Reshaping a Minibinder for Orotate Phosphoribosyltransferase

The surface this binder covers on orotate phosphoribosyltransferase from Gammaproteobacteria runs from a largely hydrophobic helical face, across neighbouring strands, to loops rich in lysine, serine and threonine. The 71-residue minibinder meets it with two helices joined by an acidic loop.

Target sequence: MSDAQHEFADFLISSDVVEFGDFTLKSGRNSPYFFNFGKLSSARLLNKAAWFYARFISENNLSPEVIFGPAYKGIPLGVAIALSLQRDFHTEVNYAFNRKEIKSYGDGGLMVGAALQHKRIVTVDDVITSGMTIDDSIKLIRAEGGLPAAYLVALDRQERGAEGPGSALQRAAARLNIDIYSITTIGHIVSCLRDAPDAQGKVRKIEIYLKEFGAE

Starting binder sequence: QTYYEQLQEALLDFAEFINEHPDDDDDDIVGKGNKDGNEEFQEQYERLFENFEAALQRYLEEEEEERRRRQ

Modelled complex:
Amino acid sequence: MSDAQHEFADFLISSDVVEFGDFTLKSGRNSPYFFNFGKLSSARLLNKAAWFYARFISENNLSPEVIFGPAYKGIPLGVAIALSLQRDFHTEVNYAFNRKEIKSYGDGGLMVGAALQHKRIVTVDDVITSGMTIDDSIKLIRAEGGLPAAYLVALDRQERGAEGPGSALQRAAARLNIDIYSITTIGHIVSCLRDAPDAQGKVRKIEIYLKEFGAE
Amino acid sequence: QTYYEQLQEALLDFAEFINEHPDDDDDDIVGKGNKDGNEEFQEQYERLFENFEAALQRYLEEEEEERRRRQ
Repeated sequence: MSDAQHEFADFLISSDVVEFGDFTLKSGRNSPYFFNFGKLSSARLLNKAAWFYARFISENNLSPEVIFGPAYKGIPLGVAIALSLQRDFHTEVNYAFNRKEIKSYGDGGLMVGAALQHKRIVTVDDVITSGMTIDDSIKLIRAEGGLPAAYLVALDRQERGAEGPGSALQRAAARLNIDIYSITTIGHIVSCLRDAPDAQGKVRKIEIYLKEFGAE
Repeated sequence: QTYYEQLQEALLDFAEFINEHPDDDDDDIVGKGNKDGNEEFQEQYERLFENFEAALQRYLEEEEEERRRRQ
């Protein structure tokens, strides 16, 4: 685990974005943790999260021309990341996002922000879920003539699907023919938790869960 | 108060609202998602979004004007 991955994992733990408990997933599984970006409830926390995304984009040379933030959660996140890239990493980048509802035909459809045509688009999100957000976003970007260069999330759950091998991240990457990156993984979170004095029960529950449902 | 500071305030207000009203597609937990078809949600969403978008446009226009002055 790199120093950068360790720092981000510590941030997610200390900000309570990683919640511990007994969570019934839509798959029917009982997860010992839940990843909740709603815990980033201050300007300081949101901007710090955005800085970690911007650093990852810069260090991994993802080379976005546009940051795309899918509605709704991706809108403030995507703008915060674009601002951090410009202000903290001196990288010229524009932003774009979608509307979920067309307000009128006067604005030319669902897209807000920079034009996507012929541009390298980096899409940002908190996690890959079982929902359709990633599929709808990539379809929209391609319909607009954009080049989906990468999809970047905070966390890879490293959990296999019910129907076979491969994580949600791996399956989406293959299905959509795109590169998907995560800043950290649940495995990295567990490694950071092992160093904390009151985390042993949490670590044990997550390790048991991943033995049963882990992808790799 | 600078346009950047105004943008930061509007961005936070919008983000807090979104975070308190998660969409079904935002997570994998049964019964955790919020329905985005609620009329009250849509009215407040539109107000906060319009404030955020206006603050963002003012900030971007100021940035462009500053670039032109330096040339």

All structures here are computed models, and every effect on binding is predicted from them rather than measured. Each trial makes substitutions in the incumbent, the best binder so far.

Problem 1. Is E16M/Y45S an improvement or a regression relative to the starting design?

Solution. A predicted regression, so the start remains the incumbent. In helix 1, methionine settles against target S41, which E16 only grazes. In helix 2, serine gives up the packing of Y45 on target Y72. That loss may outweigh the gains, including new contacts elsewhere with target V79 and M132, but the substitutions are not tested separately.

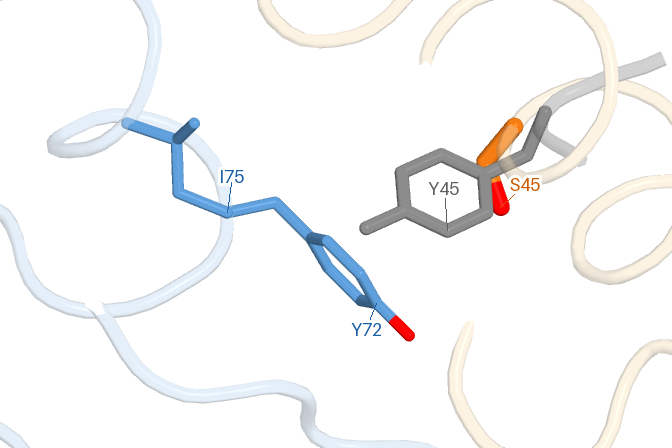
Y45S beside target Y72 and I75, with the old side chain gray, the new one orange and target residues blue. Each close-up shows one of several predicted models, with close polar atoms joined by dashes; the text counts only contacts that most of the models share.

Problem 2. How does Y4F/E16K/N19W stack up against the incumbent?

Solution. Ahead of it in predicted binding, and all three helix 1 substitutions carry forward. Position 4 still rests on target R87, and K16 lies against target S41. Where N19 touches only target G38, tryptophan reaches F37, L40, L46, K73, P76 and L77, and hydrogen bonds to the K73 backbone. An indole suits such a hydrophobic pocket with a backbone acceptor, making W19 the likeliest contributor, though its effect is not isolated.

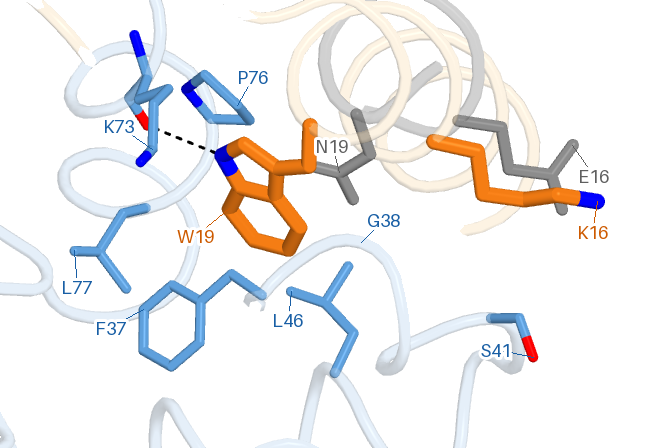
N19W and E16K among target F37, G38, S41, L46, K73, P76 and L77.

Problem 3. Could F41L/Y59F/E63A boost affinity for the target?

Solution. No, predicted binding stays level, and the incumbent stands. These helix 2 changes remove the contact of F41 with target Y72 and the hydrogen bonds from Y59 to target R87 and E63 to target Q86. F59 still covers target L83. The lost interactions may be dispensable, or offset by new binder loop contacts with target K100 and L25.

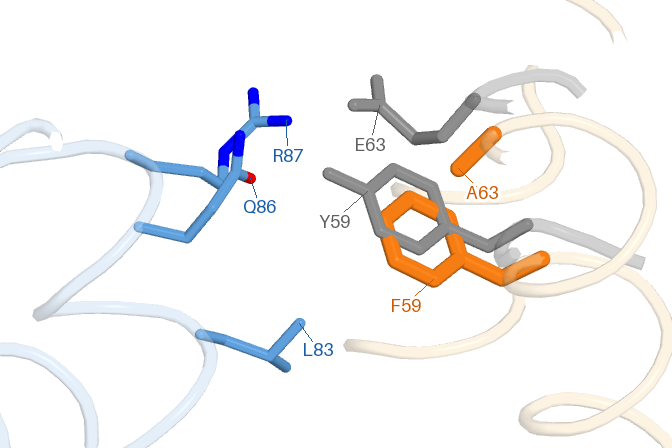
Y59F and E63A near target L83, Q86 and R87.

Problem 4. Would Q8I/A15V hurt how this binder sticks?

Solution. Yes, it is predicted to hurt badly, and both are discarded. In helix 1, position 8 trades a hydrogen bond to target N47 for packing on A43. Valine keeps the contact of A15 with target P76, but nearby W19 loses target L40, L46 and its bond to K73. Perhaps the branched valine pushes the tryptophan out of place, although Q8I may share the blame.

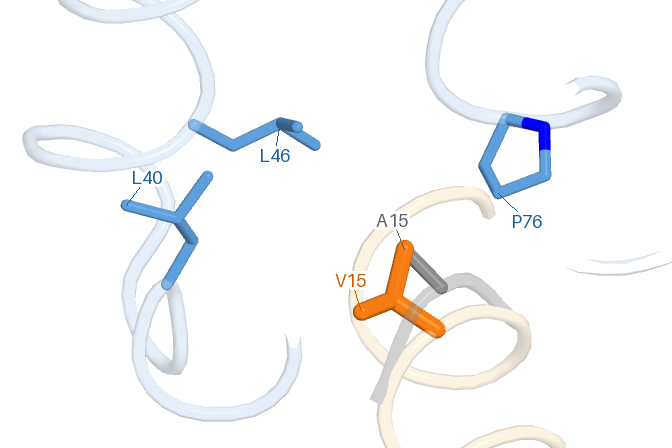
A15V beside target L40, L46 and P76.

Problem 5. What is the verdict on L7I/F14K/V30Y?

Solution. Strongly detrimental in the prediction, so the incumbent stays. Beforehand, helix 1 sets L7 on target L83 and F14 on target I75 and P76, while loop residue V30 pairs with the backbone of target T24. The variant cannot be placed reliably, so its contacts are unknown. Putting a charged lysine against a hydrophobic patch is one plausible cause.

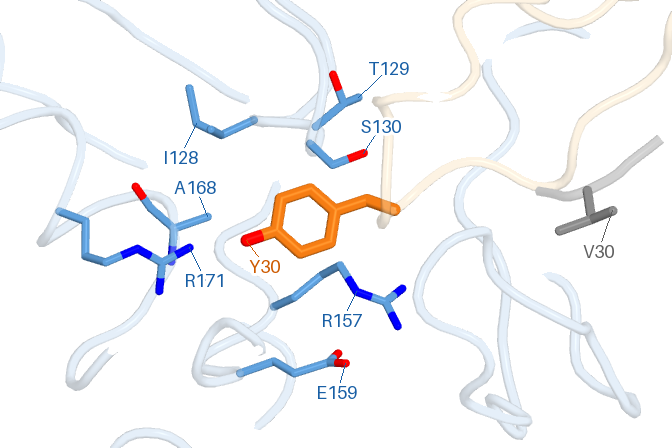
V30Y, with the variant overlaid on the incumbent's pose, and target residues including I128, T129, S130 and R157.

Problem 6. After F4G, does binding go down?

Solution. No, it is expected to stay level, and F4 is retained. Glycine gives up the contact with target R87 near the start of helix 1, while contacts appear elsewhere with target A43, L25 and Y72. The ring seems to contribute little.

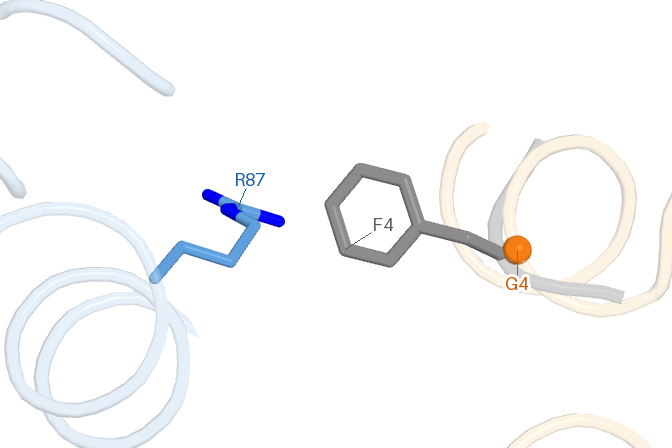
F4G beside target R87.

Problem 7. Is V30W an improvement or a regression?

Solution. Neither; its computed binding is on par, and V30 stays. Tryptophan still touches target K26 but loses valine's packing and backbone hydrogen bond with T24. Neighbouring loop contacts with target F34 and T129 also disappear, suggesting that this stretch tolerates some rearrangement.

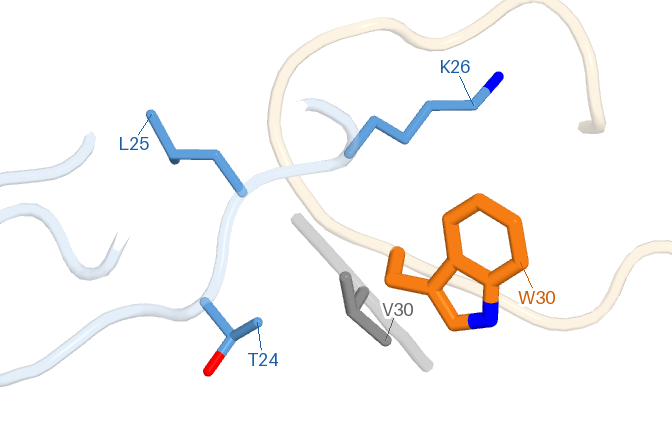
V30W alongside target T24, L25 and K26.

Problem 8. How does I18M compare with the incumbent?

Solution. It falls behind in predicted binding and is dropped. Isoleucine in helix 1 lies against target Y72 and K73, whereas methionine keeps Y72 and exchanges K73 for P76. The branched side chain may fit this target loop better than a flexible one, which costs more to hold still.

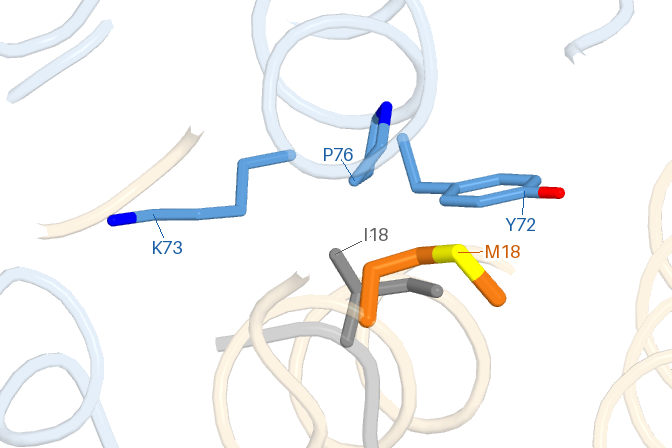
I18M near target Y72, K73 and P76.

Problem 9. Could L56F strengthen binding?

Solution. No, it is predicted to weaken it, so L56 remains. This helix 2 leucine touches target V79 and Y95. Phenylalanine keeps Y95 but shifts from V79 to L83, which binder Y59 then no longer touches. The larger ring appears to displace a neighbour instead of filling empty space.

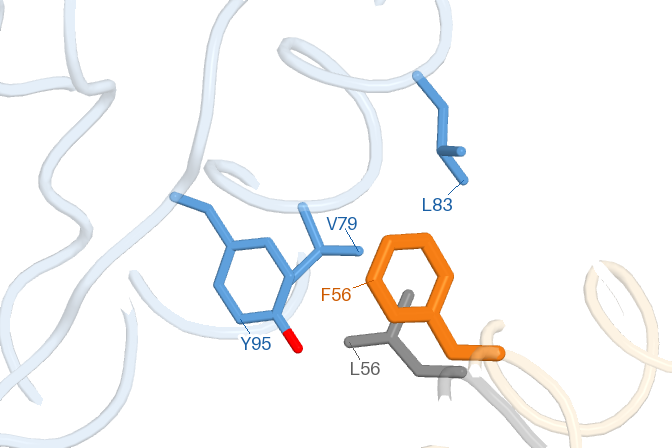
L56F among target V79, L83 and Y95.

Problem 10. Would E20N loosen the binder's hold?

Solution. No, it is expected to help, and the variant becomes the incumbent. At the end of helix 1, glutamate scarcely reaches target G38. Asparagine sits against it and hydrogen bonds to its backbone, although binder D27 loses target F34. A short neutral amide, able to donate a hydrogen bond, probably suits the exposed glycine backbone better than a carboxylate.

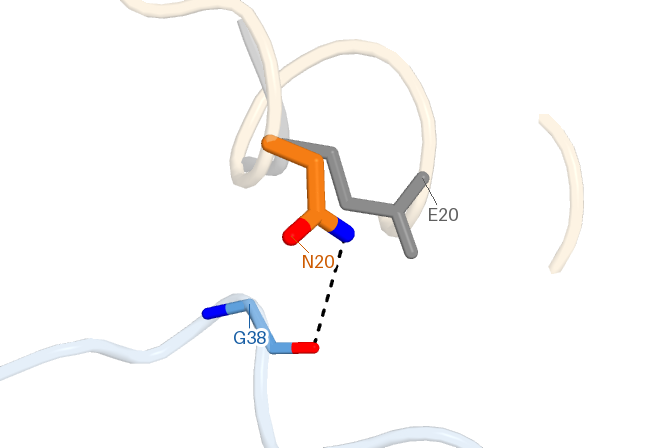
E20N beside target G38.

Problem 11. What is the verdict on F4K/Y45E?

Solution. Neutral in the prediction, and neither is kept. Lysine loses target R87, as glycine does at this position. Glutamate at 45 still leans on target Y72, unlike the earlier serine, so reaching Y72 may matter more than being aromatic. Other contacts also shift, with binder F41 leaving target Y72, which makes that reading tentative.

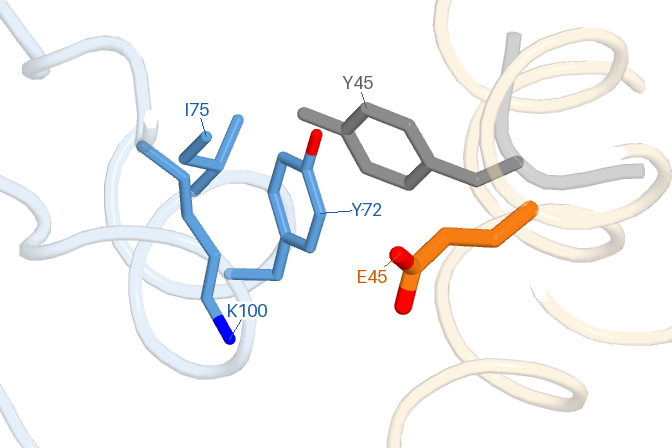
Y45E near target Y72, I75 and K100.

Problem 12. Does binding fall after L11F/D25S?

Solution. Yes, predicted binding falls steeply, and the incumbent holds. In helix 1, F11 touches the same target residues as leucine, L46, P76 and A80, but binder L7 and L12 lose target L83 and A43 respectively. In the loop, serine removes the salt bridge from D25 to target K100, and binder D28 loses a hydrogen bond to target S130. The ring may wedge the helix away, though the loop changes could also matter.

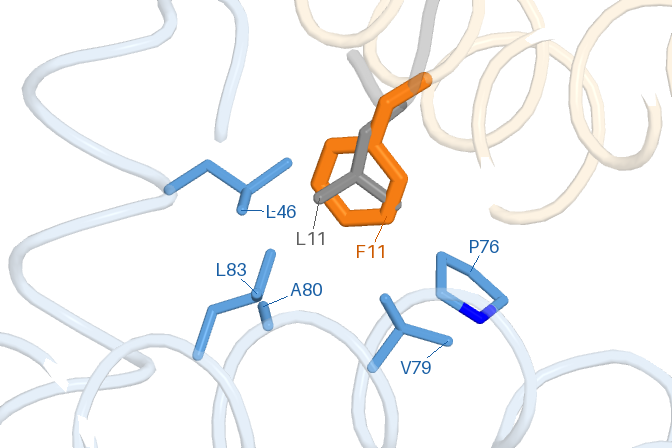
L11F among target L46, P76, V79, A80 and L83.

Problem 13. Is D27E/L60Y a step forward or back?

Solution. A predicted step forward, and both join the incumbent. Loop position 27 keeps its backbone hydrogen bond to target K26 and exchanges a salt bridge with K73 for packing on F34. In helix 2, tyrosine preserves leucine's contact with target Y95 and adds packing and a hydrogen bond with Q86. Longer reach at either position could explain the gain. Binder D25 loses its salt bridge to target K100 here too, suggesting that this bridge is not essential.

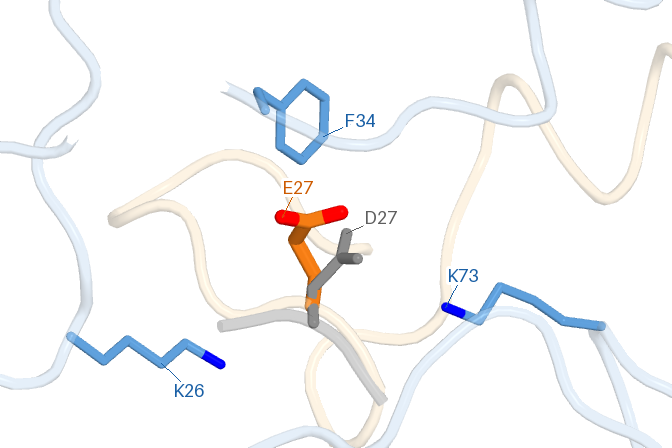
D27E beside target K26, F34 and K73.

Problem 14. How does W19R/K32N/Y60F measure up to the incumbent?

Solution. Far behind in predicted binding, so none is adopted. Arginine abandons the tryptophan's pocket for packing and a hydrogen bond at target G38. Loop position 32 loses target F34, and F60 loses target Q86 while keeping Y95 and adding L83. Emptying a hydrophobic pocket ill suited to a charge is probably the main cost, but all three substitutions remove contacts.

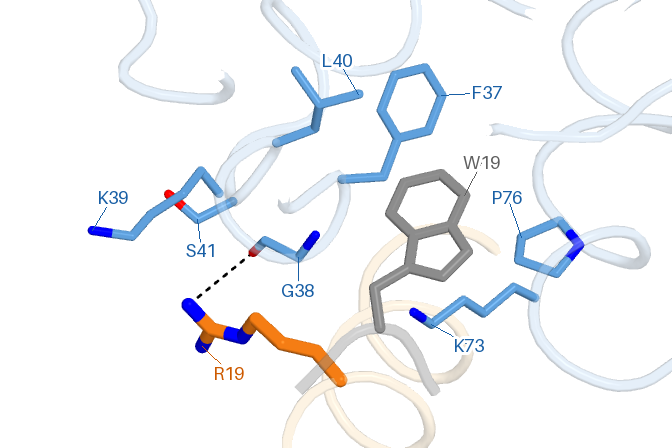
W19R with target residues including F37, G38, L40, K73 and P76.

Problem 15. Could L11F/L12Y raise affinity?

Solution. No, it is predicted to lower it sharply, and both leucines stay. Each ring retains its predecessor's contacts, and Y12 adds packing and a hydrogen bond at target S41. Yet binder W19 loses target L40, V30 loses target L25, and Y60 loses its bond to target Q86. Extra bulk under helix 1 may shift the whole binder. L11F appears in two large setbacks, which implicates it without isolating it.

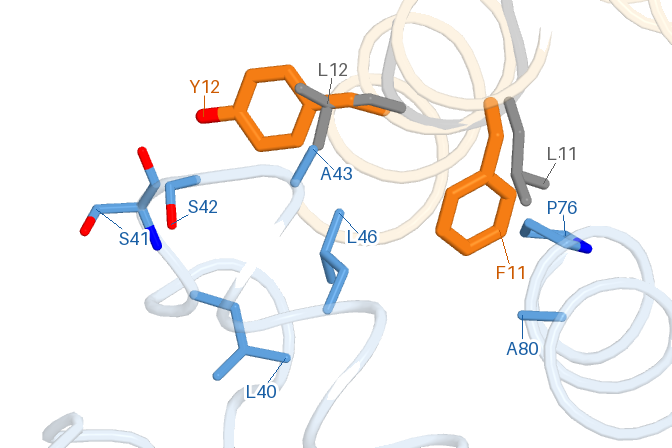
L12Y and L11F with target residues including S41, S42, A43, L46, P76 and A80.

Problem 16. Would D26Q weaken the binder's grip?

Solution. No real effect is predicted, and D26 remains. Both loop residues hydrogen bond to target K73 and T133. Glutamine gives up packing on K73 and gains a bond to the target A71 backbone, apparently an even exchange.

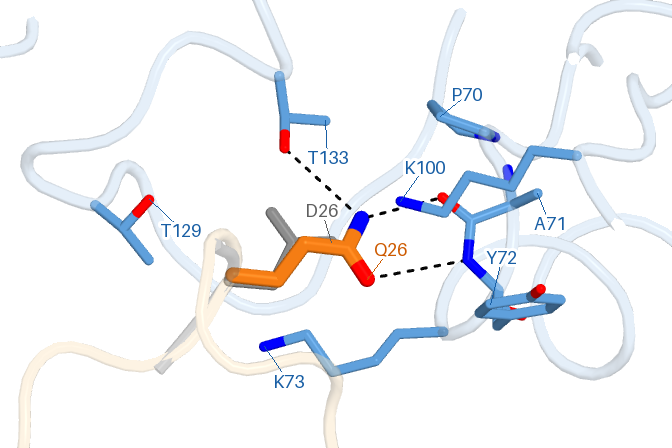
D26Q with target residues including A71, Y72, K73 and T133.

The best design overall comes from trial 13. It carries Y4F/E16K/N19W/E20N/D27E/L60Y, has a confidently modelled interface, and is predicted to bind far better than the start.

Final binder sequence: QTYFEQLQEALLDFAKFIWNHPDDDDEDIVGKGNKDGNEEFQEQYERLFENFEAALQRYYEEEEEERRRRQ

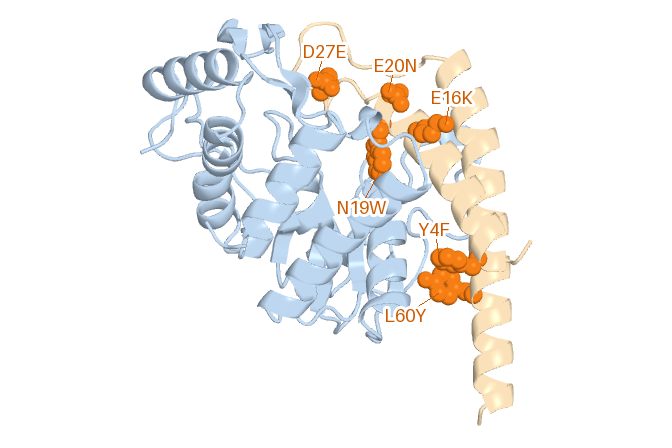
The whole final complex, with the target pale blue, the binder pale orange and side chains that differ from the start as orange spheres.

The predictions favor a closely fitted hydrophobic face on helix 1. W19 fills the pocket around target F37, L46 and L77, while L11, F14 and a small A15 surround target P76, and I18 meets target Y72 and K73. A neutral amide at position 20 suits target G38. On helix 2, they favor leucine at 56 and, more tentatively, a side chain at 45 that reaches target Y72. Y60, bonding to target Q86, is favored jointly with E27 against target F34, in a loop that follows target T24 and K26 through backbone hydrogen bonds.

Binder positions 4, 26 and 30 tolerate the single substitutions tried. The predictions disfavor methionine at 18 and phenylalanine at 56. On the less direct evidence of combined substitutions, they also warn against extra bulk at 11, 12 or 15 and charged residues at 14 or 19.